Side-chain replacements in a minibinder against a Planctomycetota phosphatase

The target was a low molecular weight phosphatase family protein from a Planctomycetota bacterium.

Target sequence: MEHGLDSTTRTVLFLCTGNYYRSRFAEHYFNALAAAAGLAWRALSRGLRLSPNNPGPISRQTVRWLGERGIVSAEPSRFPMPVGESDLHTADLVVALKETEHRPLLETLFARYADRVHYWCIHDQDCATPEEALPALAGRIEELIRDLAAGRSTPGHRA

Starting binder: SIIAELLEAIKDFEPDEQEVAIDFLEKNPKNGRSYVDHIKLFGHDPERRAKIIDSLREYRAQQ

Here is the predicted structure of the unmutated complex.
Amino acid sequence: MEHGLDSTTRTVLFLCTGNYYRSRFAEHYFNALAAAAGLAWRALSRGLRLSPNNPGPISRQTVRWLGERGIVSAEPSRFPMPVGESDLHTADLVVALKETEHRPLLETLFARYADRVHYWCIHDQDCATPEEALPALAGRIEELIRDLAAGRSTPGHRA
Amino acid sequence: SIIAELLEAIKDFEPDEQEVAIDFLEKNPKNGRSYVDHIKLFGHDPERRAKIIDSLREYRAQQ
Repeated sequence: MEHGLDSTTRTVLFLCTGNYYRSRFAEHYFNALAAAAGLAWRALSRGLRLSPNNPGPISRQTVRWLGERGIVSAEPSRFPMPVGESDLHTADLVVALKETEHRPLLETLFARYADRVHYWCIHDQDCATPEEALPALAGRIEELIRDLAAGRSTPGHRA
Repeated sequence: SIIAELLEAIKDFEPDEQEVAIDFLEKNPKNGRSYVDHIKLFGHDPERRAKIIDSLREYRAQQ
């Protein structure tokens, strides 16, 4: 039957470590842009290792930057969620936001998926200020949206 | 049920902490799973519990 071809919205899963800051920004920014472009894609986000130092629900930095772009988070009370194997299996595209941080975690937790994930290089606050990291992340999301709208699923190849 | 899971997870919290925790779930039922799982994961440790409760109080104050 062709039912899934006619109505299936495809999914991108954004991963960071804590699902409190970077991947939450990516999820909501992607969804806002995909909706504006009429793109049949939706983002979800999960964390590879949740942190007790991120009490939740979402980073104020993420909320502030979404608000500066006119985006209200659809789930302001959602706490960080851990990634499960079902999430990795179901998503049409999986993006981990910083390879040096996230590949070792994926190799440990989900070895058979580690080489199928697309890895970006978006620094956390340990290496870059939000004023440096979030413009880079926003730019990569915009590039991804353009690629998907053109029927490609290849992320940008330049650093 | 999700409320039953919360009540079990917070049974050793102070009464004022329990009130805050229950209030959050009642006002945010659609996100209850992620919230209750977070309490289960980190709420057993008093220092982590205090941070969670502070964040819930702050969230409520902004509503």

All structures and binding outcomes here are model predictions, so experiments might show something different.

The first variant combined R48F and Y59E in the binder's fourth helix, where R48 had rested on target P52 and Y59 on target P57 and S77. Against the baseline, the starting design, it roughly tied on predicted affinity and was set aside. F48 reached both P52 and P55, while E59 kept only P57, and binder N31 lost its hydrogen bond to S77. Gains and losses may have cancelled.

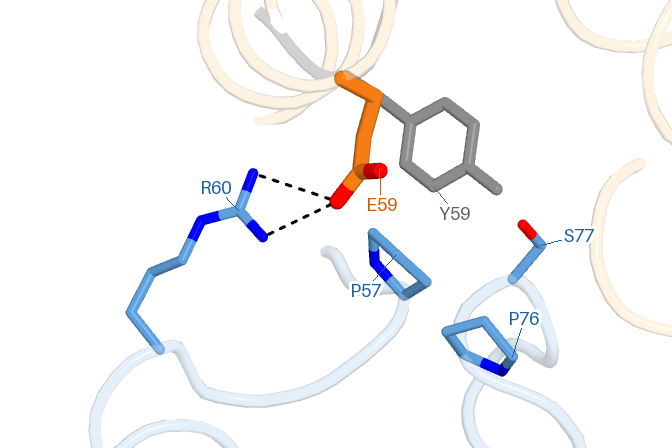
Y59E near target P57, R60, P76 and S77, with the old side chain gray, the new one orange and target residues blue. Only one of the repeated predictions is pictured each time, with dashes for its possible hydrogen bonds; the description keeps to bonds found in a majority of the models.

Next came L56I, at a fourth-helix leucine that lay against target F79. The model suggested a less potent binder than the baseline. Isoleucine hardly reached the ring. It is just as hydrophobic as leucine but branches closer to the backbone, so shape probably mattered here.

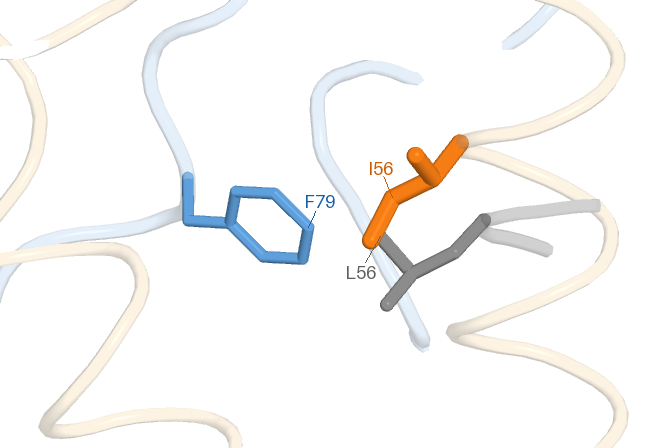
L56I beside target F79.

Y35I and I52N were tried together. Binder Y35, in the third helix, had packed against target F79, while I52, in the fourth, had only grazed target P55. The pair was computed to reduce affinity. I35 still touched F79, but the binder shifted, and its F42 came away from target L50, S51 and P52. Shrinking an aromatic residue or making a hydrophobic one polar could each have disturbed the fit.

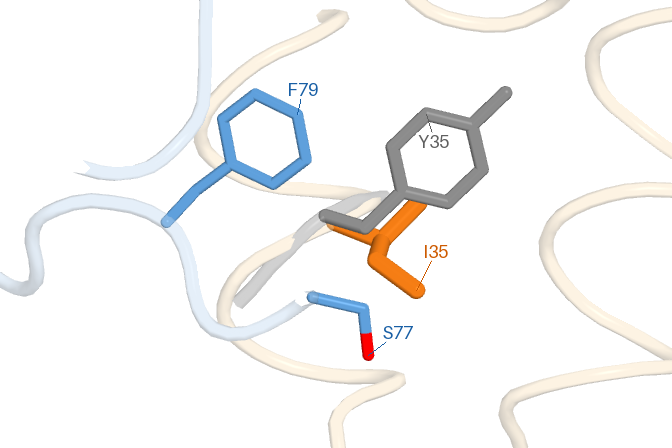
Y35I with target S77 and F79.

N31S changed a binder loop residue that had hydrogen-bonded to target S77 and leaned on S77 and R78. Compared with the baseline, it was predicted to enhance affinity, and it became the new baseline. Serine kept the bond to S77 and added hydrogen bonds to the backbone of S77 and R78. Its shorter side chain likely placed a polar group at a better distance from the target's main chain.

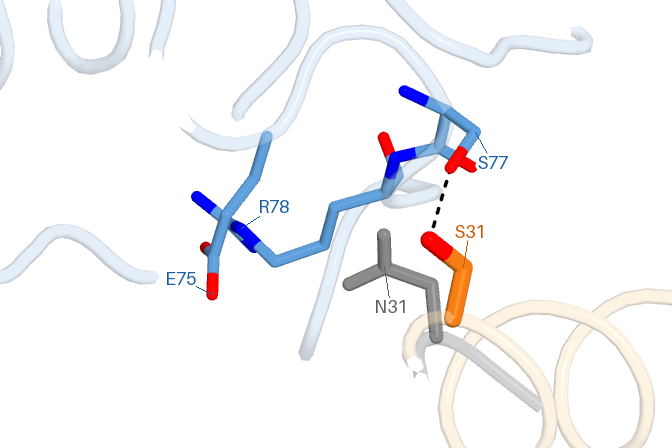
N31S with target E75, S77 and R78.

The following variant paired H38Y with Y59L. Binder H38, in the third helix, had sat against target F79, and Y59 against target P57 and S77. Modelled binding trailed the baseline by a wide margin. Y38 touched F79 and P80 and bonded to the backbone of target S51, but L59 held only P57. Binder S31 also lost a hydrogen bond to S77, and binder S55 left target P55. Those losses may have outweighed the tyrosine's new contacts.

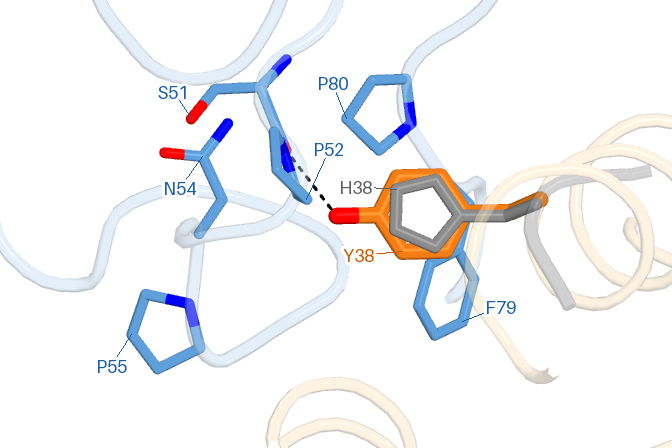
H38Y with target S51, P52, F79 and P80.

K51R and Y59Q then replaced a fourth-helix lysine that hydrogen-bonded to target N53, along with the tyrosine over target P57 and S77. This variant lost to the baseline on predicted affinity. R51 kept the charge but merely brushed N53 and P55, Q59 touched only P57, and binder S31 again lost a bond to S77. That bond from position 31 disappeared with every replacement of Y59, hinting that the ring helped position it.

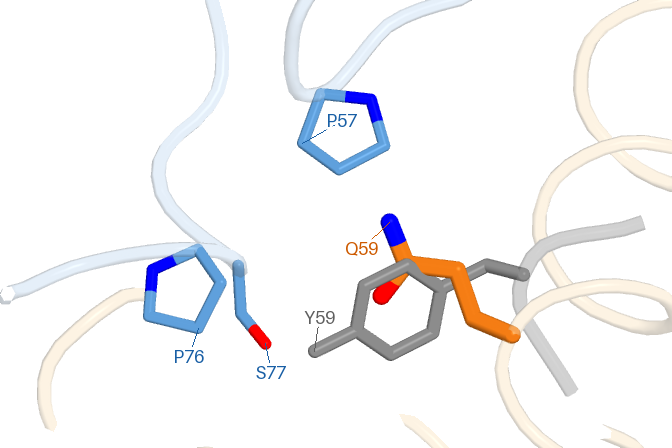
Y59Q with target P57, P76 and S77.

Y35N and H38Q changed two third-helix residues that had both pressed on target F79. Together they were expected to make the binder far less potent. The model could not place this variant reliably, so its contacts were unknown. Trading both rings for polar amides plausibly left too little surface to hold the phenylalanine.

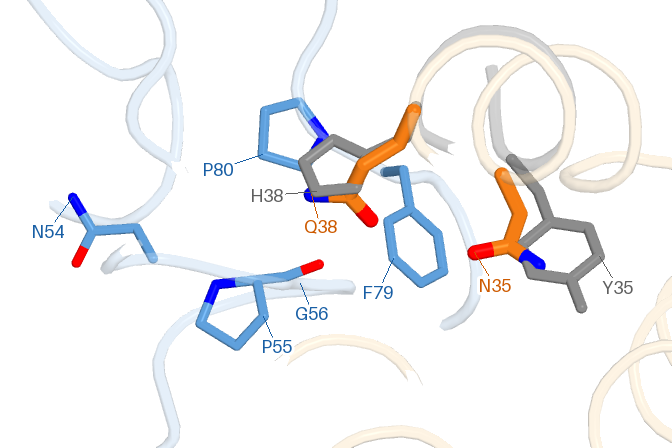
H38Q and Y35N, laid onto the earlier design's pose, near target P55, F79 and P80.

E58R reversed the charge of a fourth-helix glutamate that formed a salt bridge with target R60. In the modelled complex, this was an affinity-reducing change. The bridge was gone, and R58 made only glancing contact with target P55. The likely cost was losing an attraction and putting a positive charge near another.

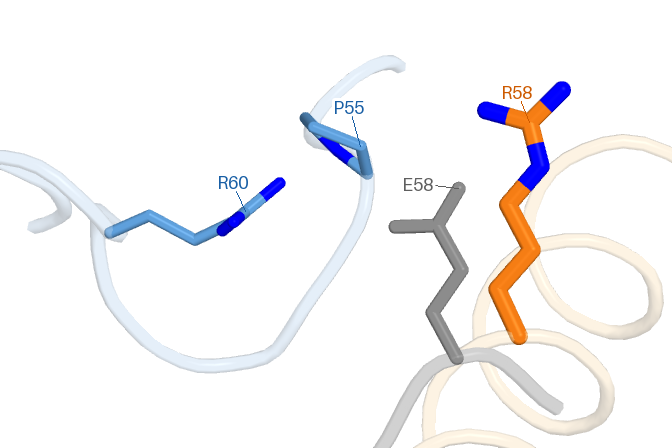
E58R with target P55 and R60.

S34L came with K51S. Binder S34, in the third helix, had hydrogen-bonded to the backbone of target F79 and nestled against F79 and M81, while K51 had bonded to target N53. The combination was predicted to cut affinity sharply, and no trustworthy arrangement of the complex emerged. Leucine has no side-chain group for hydrogen bonding, and serine is much shorter than lysine, so both links may have failed.

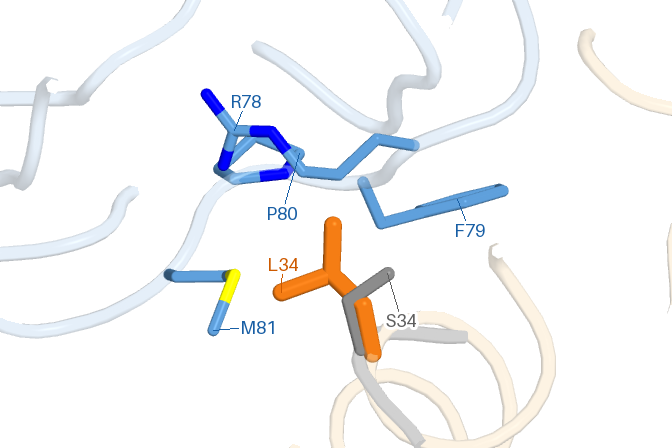
S34L, laid onto the earlier design's pose, near target R78, F79 and M81.

S31V and H38N replaced the binder's loop serine, bonded to target S77 and R78, and its histidine on target F79. Computed binding fell far behind the baseline. V31 touched S77, R78 and F79 but made no hydrogen bonds, N38 stayed on F79, and binder Y59 slipped off S77. Nonpolar contact was probably a poor substitute for the serine's bonds, though the smaller residue at 38 may also have contributed.

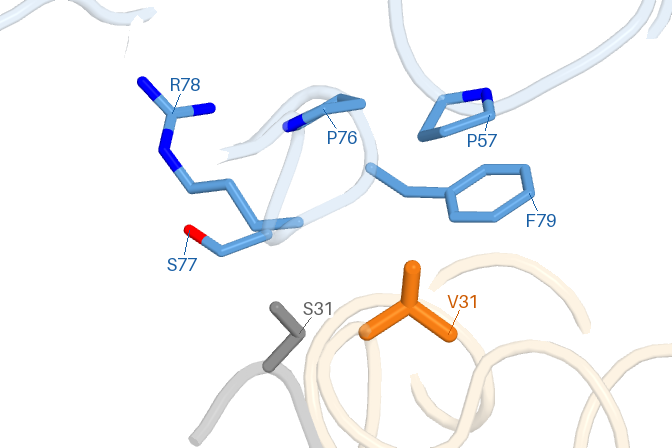
S31V with target S77, R78 and F79.

Another variant carried S34V and S55F. Binder S34 had bonded to the backbone of target F79, and S55, in the fourth helix, had touched target P55 and bonded to the backbone of G56. Against the baseline, it lost on predicted affinity. V34 still met F79 and M81, and F55 spread across G56, P57 and F79, but both hydrogen bonds vanished and binder S31 let go of S77. The added bulk may have pushed the binder's loop out of place.

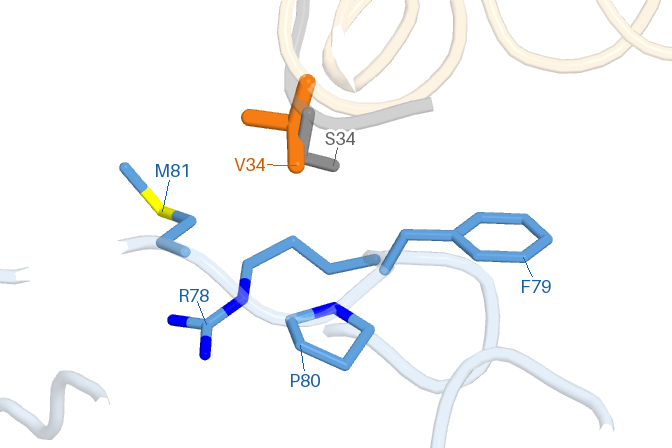
S34V with target R78, F79, P80 and M81.

S34Y was tested alone, at the same serine tucked against target F79 and M81. The prediction was a much less potent binder, with no dependable placement on the target. Tyrosine has a hydroxyl too, but at the far end of a large ring, which probably could neither fit the space nor reach the same backbone partner.

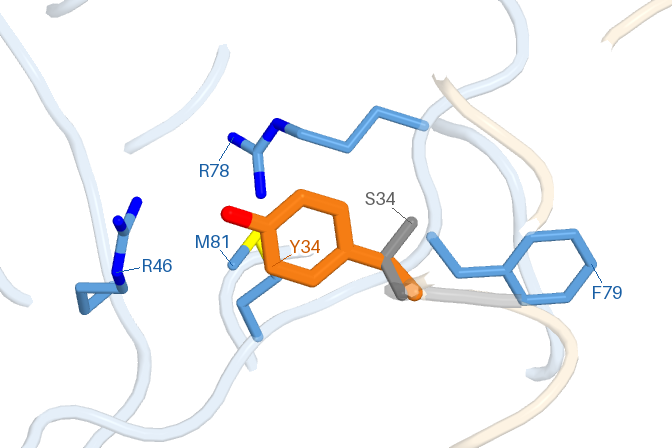
S34Y, laid onto the earlier design's pose, near target R46, R78, F79 and M81.

L41F and L56N replaced two binder leucines, one in the third helix against target L50 and one in the fourth against target F79. The change was affinity-reducing in the model. F41 found no consistent partner and N56 scarcely met F79. Binder H38 picked up target P80 and binder Q62 reached target R60, but these apparently did not make up for the lost hydrophobic packing.

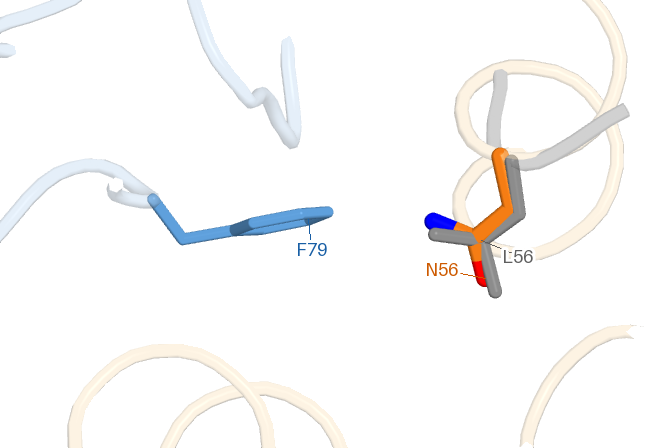
L56N beside target F79.

F24A removed a ring in the binder's second helix that had covered target P57, S77 and F79. Compared with the baseline, it was predicted to reduce affinity greatly. Alanine made no lasting contact with the target, and binder N28 and S31 both lost packing against S77, with S31 also losing its bond to that residue's backbone. The phenylalanine therefore seemed to support the neighboring polar contacts as well as making its own.

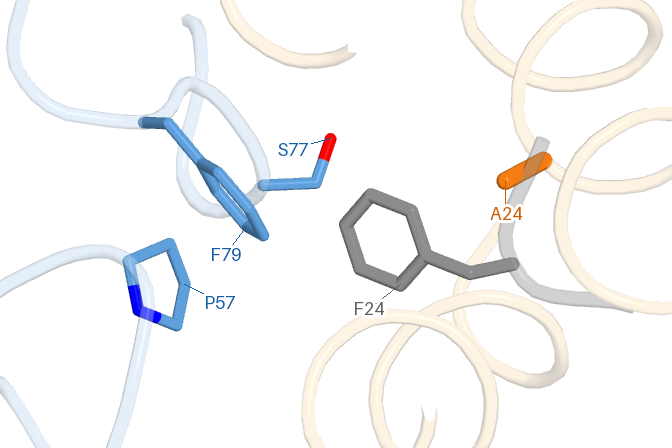
F24A with target P57, S77 and F79.

Y35F took the hydroxyl off the third-helix tyrosine that packed against target F79. Its predicted binding surpassed the baseline's, and it was carried forward alongside N31S. F35 touched the same residue, so the contacts alone did not explain the gain. One possibility is that the hydroxyl had been costly to bury without a hydrogen-bonding partner on the target.

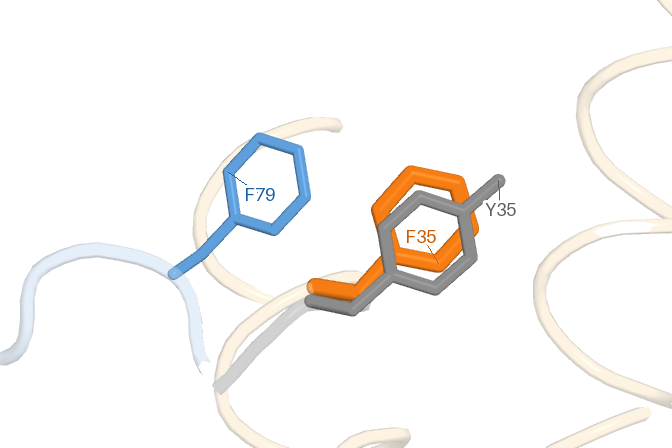
Y35F beside target F79.

S34D and K51N revisited the binder serine bonded to the backbone of target F79 and the lysine bonded to target N53. The variant came out below the baseline on computed affinity. D34 kept the backbone bond and added contact with target R78, while N51 gave up N53 to bond with the backbone of P52 and touch P55. The contacts offered no clear explanation, although burying a charge or losing the N53 link could have been responsible.

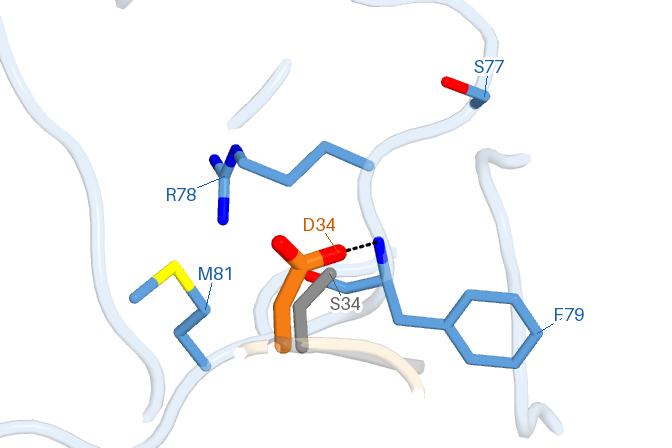
S34D with target S77, R78, F79 and M81.

H38Y was then combined with S55A, changing the binder histidine on target F79 and the serine on target P55. The pair was predicted to make the binder more potent than the baseline, and both were kept. Y38 again packed on F79 and P80 and bonded to the backbone of target S51, while A55 stayed on P55. Binder K51 added packing on N53, and binder Q62 gained a hydrogen bond to R60. The tyrosine's longer reach may have helped, and its return suggested that Y59L had been the earlier liability. Still, S55A and the F35 background were also new, so no single replacement could be credited.

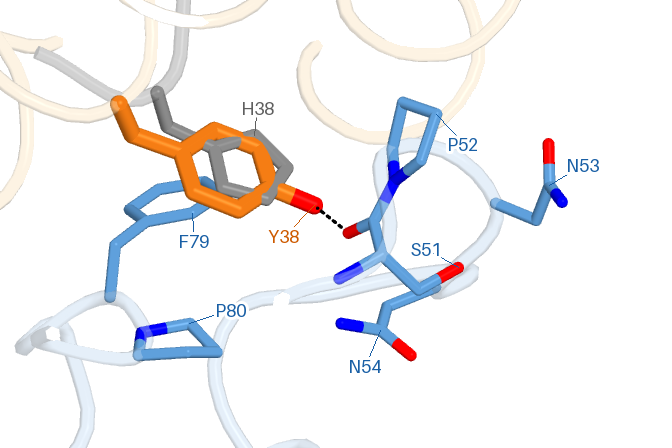
H38Y with target S51, P52, F79 and P80.

The best design overall carried N31S, Y35F, H38Y and S55A. Its predicted binding was far better than the starting design's, and its interface was modelled with confidence.

Final binder: SIIAELLEAIKDFEPDEQEVAIDFLEKNPKSGRSFVDYIKLFGHDPERRAKIIDALREYRAQQ

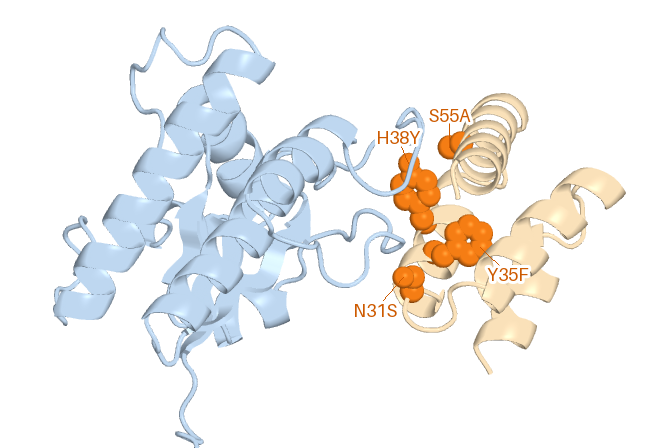
The whole final complex, with the target pale blue, the binder pale orange and side chains that differ from the start as orange spheres.

Taken together, the predictions favored a binder that surrounded target F79 with well-fitted rings and hydrophobic side chains: phenylalanine at binder positions 24 and 35, leucine at 56, and tyrosine at 38, the last supported only in combination with a small alanine at 55. Beside that cluster, they favored serines at 31 and 34, short enough to hydrogen-bond with the target backbone at R78 and F79. Around the edges, the best design kept binder Y59 on target P57 and S77, L41 on target L50, K51 bonded to target N53, and E58 paired with target R60.

The clearest things to avoid, according to the model, were stripping the ring from binder position 24, putting a bulky residue at 34, changing the branching at 56, and placing a positive charge at 58. Variants that traded the serines at 31 or 34 for hydrophobic residues, or the rings at 35 and 38 for amides, also fared poorly, though always with more than one replacement in play.